# Substitutions in a minibinder against a DUF3010 protein

The target is a DUF3010 domain-containing protein from Flavobacterium.

Target sequence: MKVCAIEIKSNKIIFVVLEKDSDNQITESTGKVKTIVLDDDHNHSQVIDCIETIHSHFNSLEIDKIVILSRSSKGQFSSSGISFKLEGFIQAYKNKPVEFVSPKTLSAFYKKNTLGIAAQFSYQSEASKLAYYILNS

Starting binder sequence: MSAIDRLLDALADMPGDEARRARAYLRLLRYAGEDGGDEEAERQARRYLRSLLSRSDVTPEARRAIEEVLQ

Folding the sequences together gives this model.
């Protein structure tokens, strides 16, 4: 099973791809594209190109599902507004299931479990935890 | 300004799905950037760039930029 896990931070989508093989070995398969950024969510052509870029990236991955770390807060909207737009762009993907996992669910899992694979970069830490959780649930 | 950025600028105003996909894969190459390219993104970018050369609305500037990359 191969999963694409996503954390959205402000205007940035952060990806981790993990794969569990028939021997239950989990390997890192993210590749070289680790983030996608939307600079101006009021620019129509940037929005359209961002959506196409996200969906084209998913099409290129041989993944079984996409999972998003859900946002627990509905706080101030300047940067959080763009984050919910990015969430919607990902949810619009038609070719594979897109699911949400709450930070509370993830936290509960890691009270009893250890992350069995290292993130390549520290900014990928939450997405790595999410992908590992999905593969071990 | 990188070759990818110049190509994105030259294609910025081209309408239609093929141009949009060409721009998407060029952006994916830019995101892959610093540690070398992405073979799948490069293959798809070249595929869609090639399809644009047959369009009657390709500008001389865009044609030159595409042909430079495809050679």
């Amino acid at each position: 099973m191969k999963v694409c896990a996503i954390e959205i931070k402000s205007n940035k989508i952060i990806f981790v791809v993990l794969e569990k093989d028939s021997d239950n070995q989990i390997t890192e398969s993210t590749g070289k594209v680790k983030t996608i950024v939307l600079d101006d969510d009021h620019n129509h052509s940037q929005v359209i190109d961002c959506i196409e870029t996200i969906h084209s990236h998913f099409n290129s991955l041989e993944i079984d599902k996409i999972v998003i770390l859900s946002r627990s807060s509905k706080g101030q909207f300047s940067s959080s507004g763009i984050s919910f737009k990015l969430e919607g762009f990902i949810q619009a993907y038609k070719n594979k299931p897109v699911e949400f996992v709450s930070p509370k669910t993830l936290s509960a899992f890691y009270k009893k479990n250890t992350l069995g694979i290292a993130a390549q970069f520290s900014y990928q830490s939450e997405a790595s935890k999410l992908a590992y959780y999905i593969l071990n649930s | 300004m990188s070759a990818i950025d110049r190509l994105l600028d030259a294609l910025a105003d081209m309408p239609g799905d093929e141009a949009r996909r060409a721009r998407a894969y060029l952006r994916l190459l830019r995101y892959a950037g610093e540690d070398g390219g992405d073979e799948e993104a490069e293959r798809q970018a070249r595929r869609y760039l090639r399809s644009l050369l047959s369009r009657s609305d390709v500008t001389p500037e865009a044609r030159r930029a595409i042909e430079e990359v495809l050679q």

All structures and binding effects described here are computed predictions, not measurements.

## Step 1: D38Y

The loop substitution D38Y is expected to help. The binder's D38 only grazes target V33, whereas Y38 lies against target V33, H57 and S60 and hydrogen bonds to H57. Tyrosine probably suits this partly polar patch because it combines a broad ring with a hydroxyl group. This variant becomes the working design.

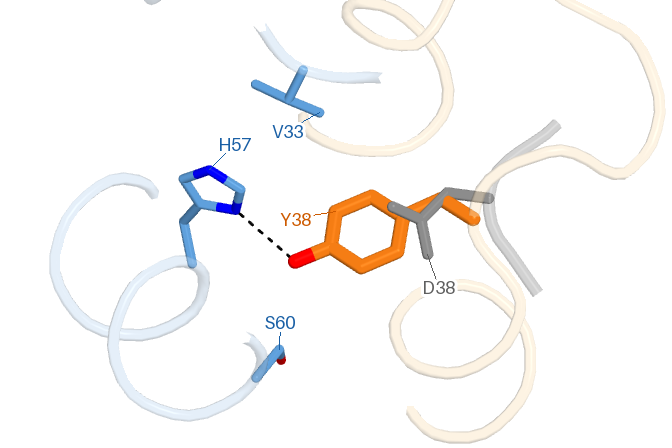
D38Y beside target V33, H57 and S60, with the old side chain gray, the new one orange and target residues blue. Throughout, dashed lines are the polar contacts of just the one model drawn; only those that persist from model to model count as bonds in the text.

## Step 2: R23K+Y25L+E40T

R23K+Y25L+E40T is predicted to be very harmful and is dropped. In the working design's helix 2, R23 forms a salt bridge with target D49 and Y25 rests on target S56, while E40 in helix 3 meets target S60. The variant has no reliable bound structure, and no single substitution can be blamed.

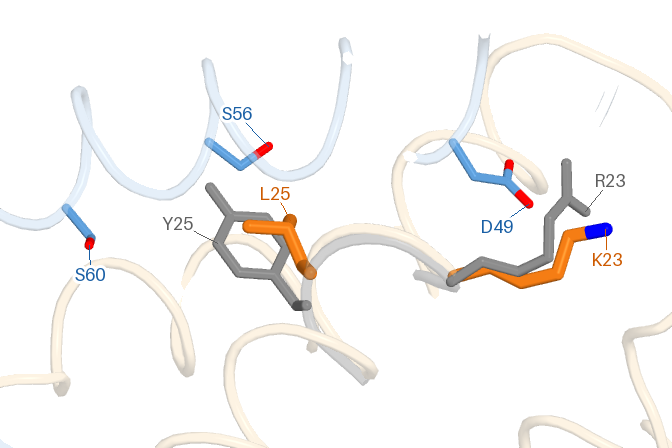
Y25L and R23K with target D49, S56 and S60.

## Step 3: Y31R+A32R+Q44D

With Y31R+A32R+Q44D, the design is far less likely to bind, by the model. Binder Y31, in helix 2, covers target V33, T35 and I36 and hydrogen bonds to the backbone of target V37. Binder A32 touches target K32, and Q44 in helix 3 has no lasting contact. Arginines may be a poor match for a largely nonpolar patch beside a lysine, but the variant's placement is too uncertain to tell. The working design stands.

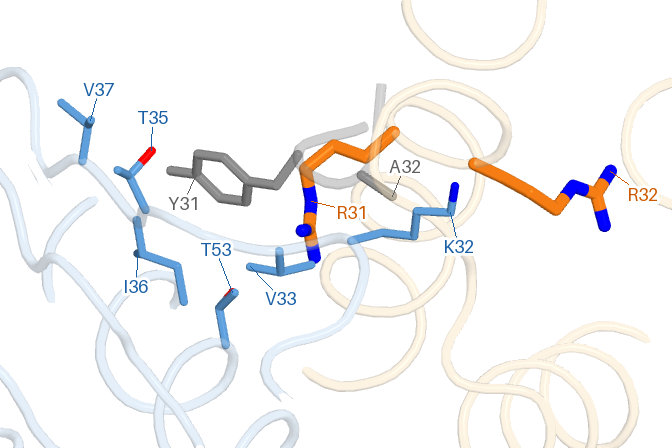
Y31R and A32R, overlaid on the earlier pose, near target K32, V33, T35, I36 and V37.

## Step 4: R20N+Y38H+E40I

R20N+Y38H+E40I is expected to hurt and is not kept. In helix 2, R20 reaches target I48 and E52, but the shorter N20 reaches only E52. Binder H38 loses tyrosine's contact with target H57 and merely brushes V33 and S60, while I40 retains the contact with target S60. Thinner packing at positions 20 and 38 is a plausible cause.

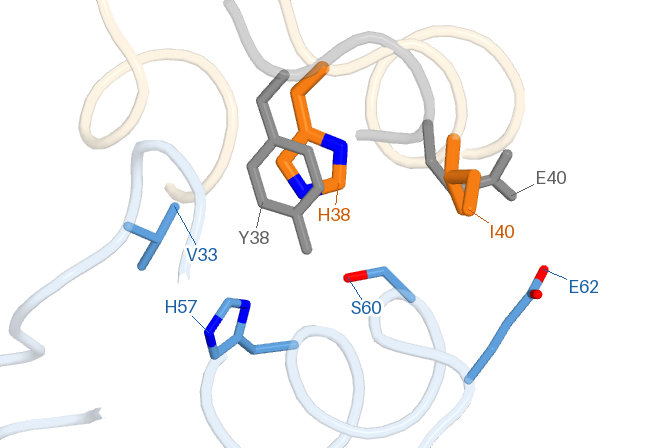
Y38H and E40I with target V33, H57, S60 and E62.

## Step 5: A12L+Y31R

The pair A12L+Y31R is predicted to be very harmful, so the working design is unchanged. Binder A12, in helix 1, has no consistent target contact, whereas Y31 lies across target V33, T35 and I36. As in step 3, a variant carrying R31 cannot be placed with confidence. That casts suspicion on the arginine without isolating it.

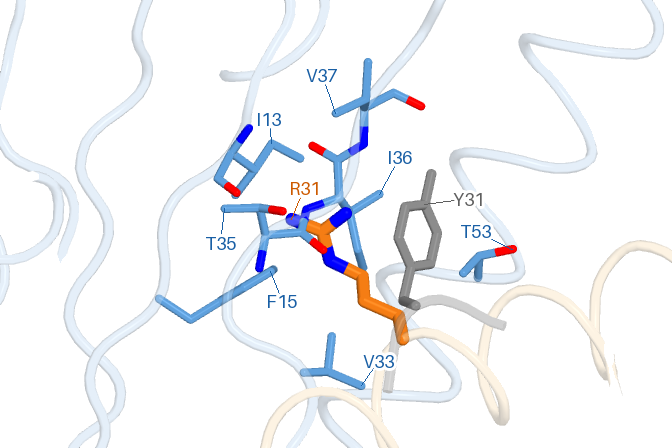
Y31R, overlaid on the earlier pose, among target residues including V33, T35, I36 and V37.

## Step 6: Y38S

Y38S alone makes binding much less likely, by the model, and Y38 stays. Serine has a hydroxyl but is presumably too short to span target V33, H57 and S60 as tyrosine does. The variant has no dependable bound pose, which lost packing only partly explains, since the starting design docks with a small aspartate here.

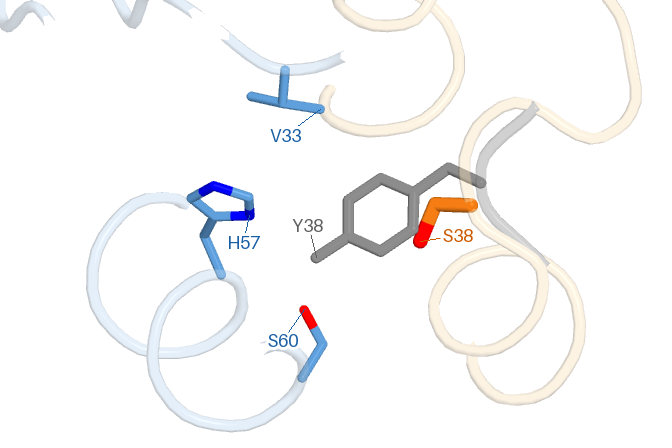
Y38S with target V33, H57 and S60.

## Step 7: L7A+R21K+Y25N

L7A+R21K+Y25N is predicted to be helpful. Position 7, in helix 1, has no regular target contact before or after. In helix 2, K21 still leans on target E52 but lacks arginine's salt bridge, and N25 only skims target S56 and S60, where tyrosine packed against S56. Binder R20 also loses its contact with target E52. These losses do not explain the gain, but all three substitutions enter the working design.

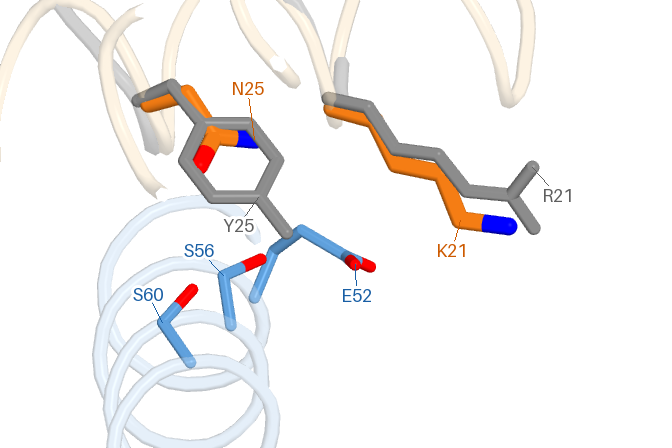
R21K and Y25N with target E52, S56 and S60.

## Step 8: R20I

On its own, R20I is expected to hurt. Binder R20 now touches only target I48, while I20 touches both I48 and E52, so the packing does not account for the result. Removing a positive charge near the target's acidic D49 and E52 may carry a cost. The working design is unchanged.

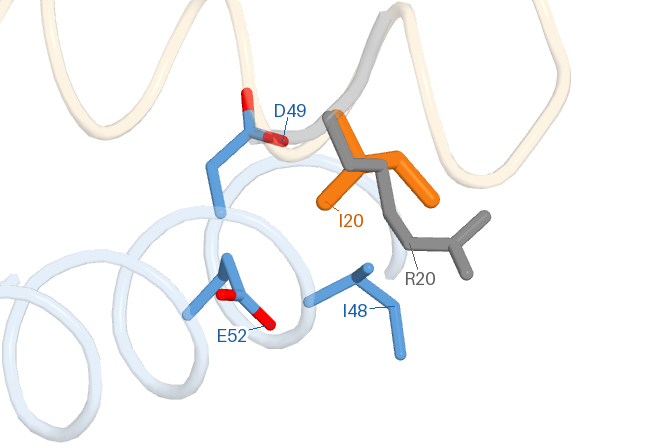
R20I with target I48, D49 and E52.

## Step 9: R23Y+Y31L

By the model, R23Y+Y31L leaves the design far less likely to bind, and it is discarded. Tyrosine cannot replace the salt bridge from binder R23 to target D49, and a leucine side chain cannot hydrogen bond to the backbone of target V37. Either loss could matter, but there is no trustworthy pose to inspect.

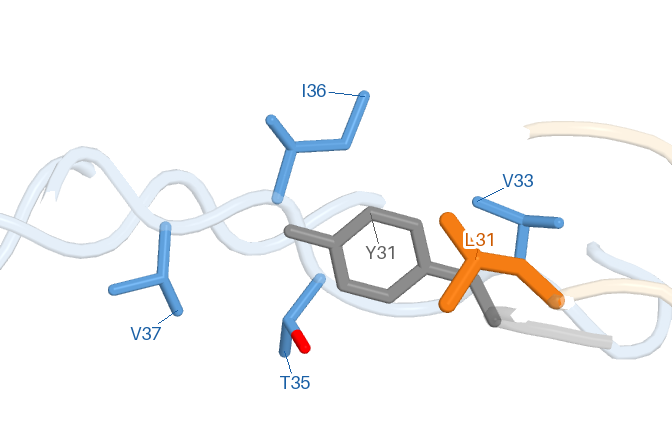
Y31L with target V33, T35, I36 and V37.

## Step 10: N25R+L28Y+Y38V

N25R+L28Y+Y38V is expected to hurt badly and is set aside. Binder N25 is peripheral, but L28 in helix 2 sits centrally among target V33, T53, S56 and H57. A tyrosine may crowd that site, while valine at 38 gives up the ring and its hydrogen bond to target H57. The variant's docking is uncertain, so these remain inferences.

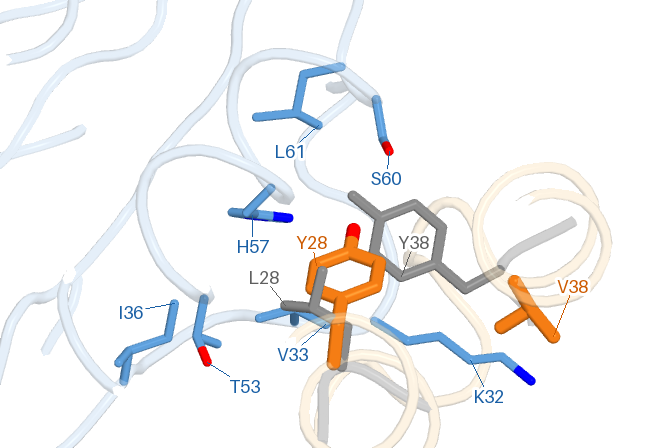
L28Y and Y38V, overlaid on the earlier pose, with target residues including V33, T53, H57 and S60.

## Step 11: K21N+A32D+E40L

K21N+A32D+E40L is predicted to be strongly harmful. In the working design, K21 contacts target E52, A32 lightly touches target K32 and V33, and E40 meets target S60. The substitutions remove a positive charge facing an acid and move a negative one, but with no reliable complex the cause is unresolved. None is kept.

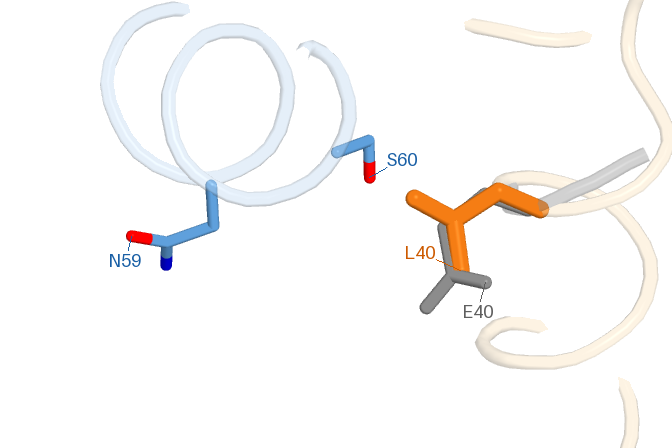
E40L, overlaid on the earlier pose, beside target N59 and S60.

## Step 12: R20H+Y38V+E40H

Binding is much less likely with R20H+Y38V+E40H, by the model, and the working design stands. The replaced binder residues span the site, from R20 on target I48 to Y38 and E40 around target S60. No convincing pose emerges. The result fits the importance of Y38 seen in step 6, though the histidines may contribute.

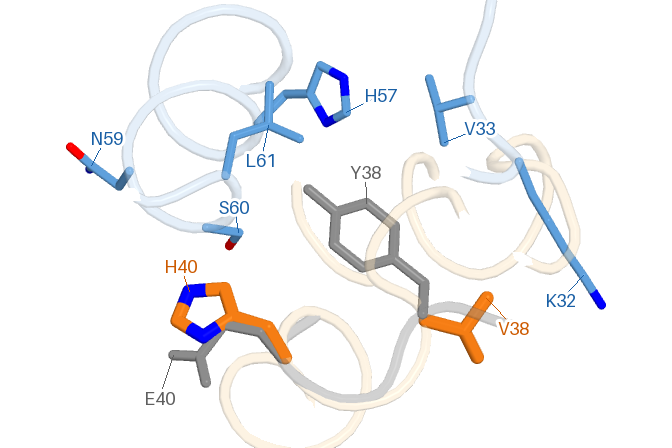
Y38V and E40H, overlaid on the earlier pose, with target residues including V33, H57, N59 and S60.

## Step 13: E40P

The single substitution E40P is expected to hurt greatly and is not adopted. Binder P40 still contacts target S60, and R20 regains target E52. However, binder Y38 loses its packing against target V33 and H57, along with the hydrogen bond. Proline restricts the backbone, and in this sequence it may shift the nearby loop that carries Y38.

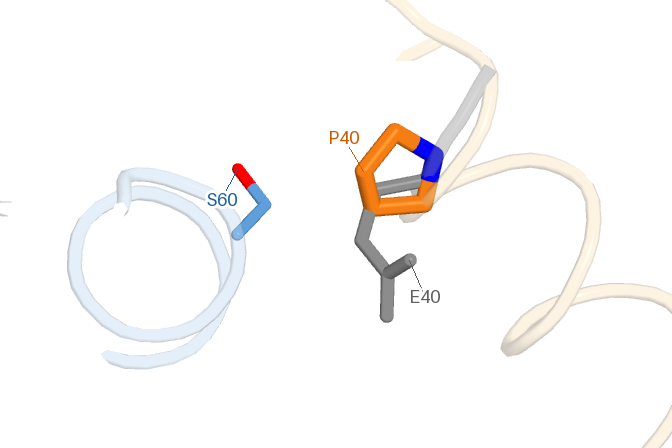
E40P beside target S60.

## Step 14: A24V+E34I

A24V+E34I is predicted to be very harmful and is dropped. Binder A24, in helix 2, fits against target E52 and T53, while loop residue E34 has no persistent contact. A branched valine may be too bulky where the helices meet, although the variant cannot be docked reliably and E34I could share the blame.

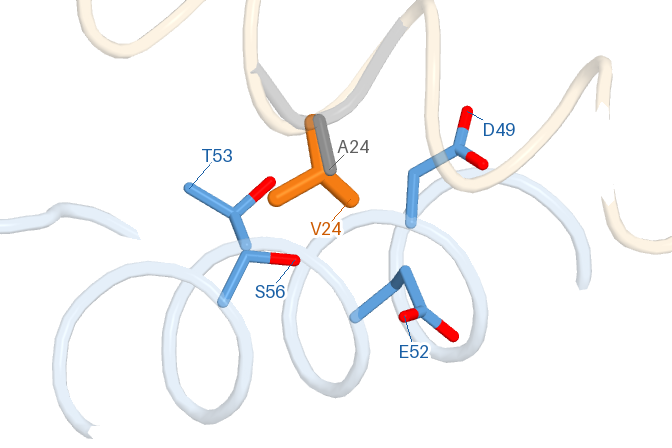
A24V, overlaid on the earlier pose, with target D49, E52, T53 and S56.

## Step 15: R20I+Q44N

With R20I+Q44N, the design is more likely to bind, by the model, and both substitutions join the working design. Binder I20 adds target E52 to the I48 contact, just as in step 8. The only difference from that variant is Q44N, so asparagine tips the balance when I20 is present. Binder N44 gains just a glancing contact with target S60, which hardly explains the reversal.

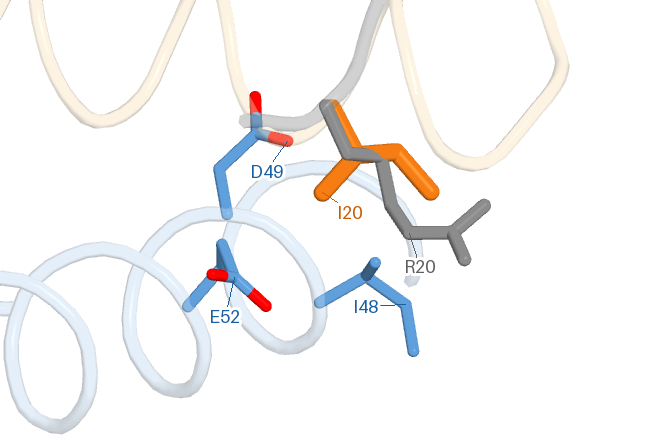
R20I beside target I48, D49 and E52.

## Step 16: Y31L+E39P+E40P

Y31L+E39P+E40P is expected to help and is carried forward. Binder L31 keeps target V33 but gives up T35, I36 and the hydrogen bond to V37. At the start of helix 3, P39 makes no stable target contact and P40 stays on target S60. Meanwhile, binder L28 picks up packing against target V33, and Y38 adds a hydrogen bond to the backbone of target H57.

Compare step 13, where E40P alone pulls Y38 off its partners. The adjacent prolines may set the loop differently, but positions 20, 31 and 44 also differ, so the credit cannot be assigned.

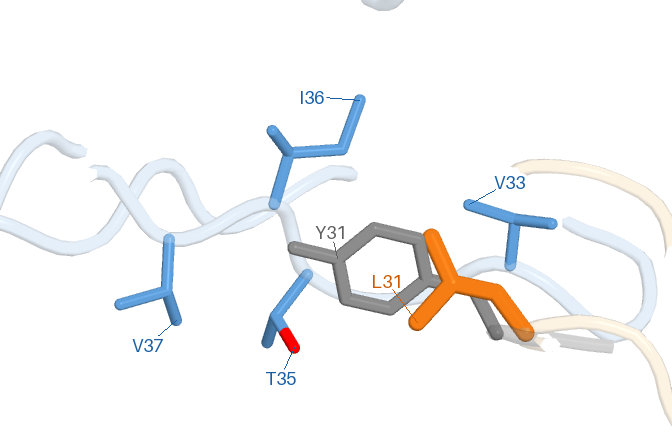
Y31L beside target V33, T35, I36 and V37.

## Step 17: D5E+K21Q+E42D

D5E+K21Q+E42D is predicted to be highly harmful and is rejected. Binder positions 5 and 42, in helices 1 and 3, have no sustained target contact in either form. Binder Q21 trades packing against target E52 for a hydrogen bond, and A24 loses contact with target T53. Lost positive charge or looser seating of helix 2 may be responsible, though no substitution is isolated.

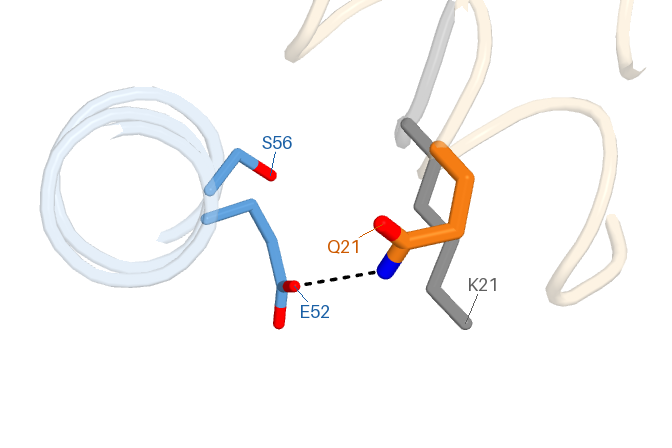
K21Q with target E52 and S56.

## The final design

The best design is that of step 16, carrying L7A+R20I+R21K+Y25N+Y31L+D38Y+E39P+E40P+Q44N. By the model, it is far more likely to bind than the starting design, and its interface is predicted with confidence.

Final binder sequence: MSAIDRALDALADMPGDEAIKARANLRLLRLAGEDGGYPPAERNARRYLRSLLSRSDVTPEARRAIEEVLQ

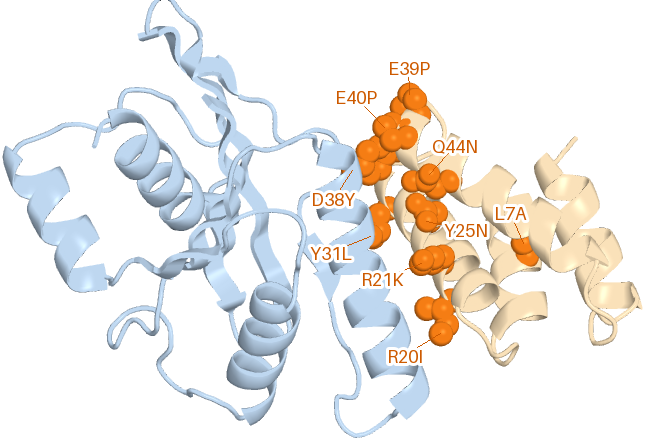
The final complex, with the target pale blue, the binder pale orange and side chains that differ from the start as orange spheres.

## What this target wants from a binder

The predictions favor a helix that matches the target's acidic patch with positive side chains: binder R23 and R27 pair with target D49, and K21 lies against target E52. Nonpolar residues complete this face, with I20 on target I48 and E52, a small A24 against target E52 and T53, L28 among target V33, T53, S56 and H57, and L31 on target V33. The clearest single preference is tyrosine at binder position 38, covering target V33, H57 and S60 and hydrogen bonding to H57.

Some choices depend on context. Binder I20 is favored together with N44, and P40, on target S60, is favored in the design that also has L31 and P39, yet neither R20I nor E40P is favored alone.

Above all, the predictions argue against replacing or dislodging Y38. More tentatively, because the evidence comes from combined substitutions, they disfavor bulkier residues at binder positions 24 and 28, arginine at 31, a neutral amide at 21 and the loss of R23.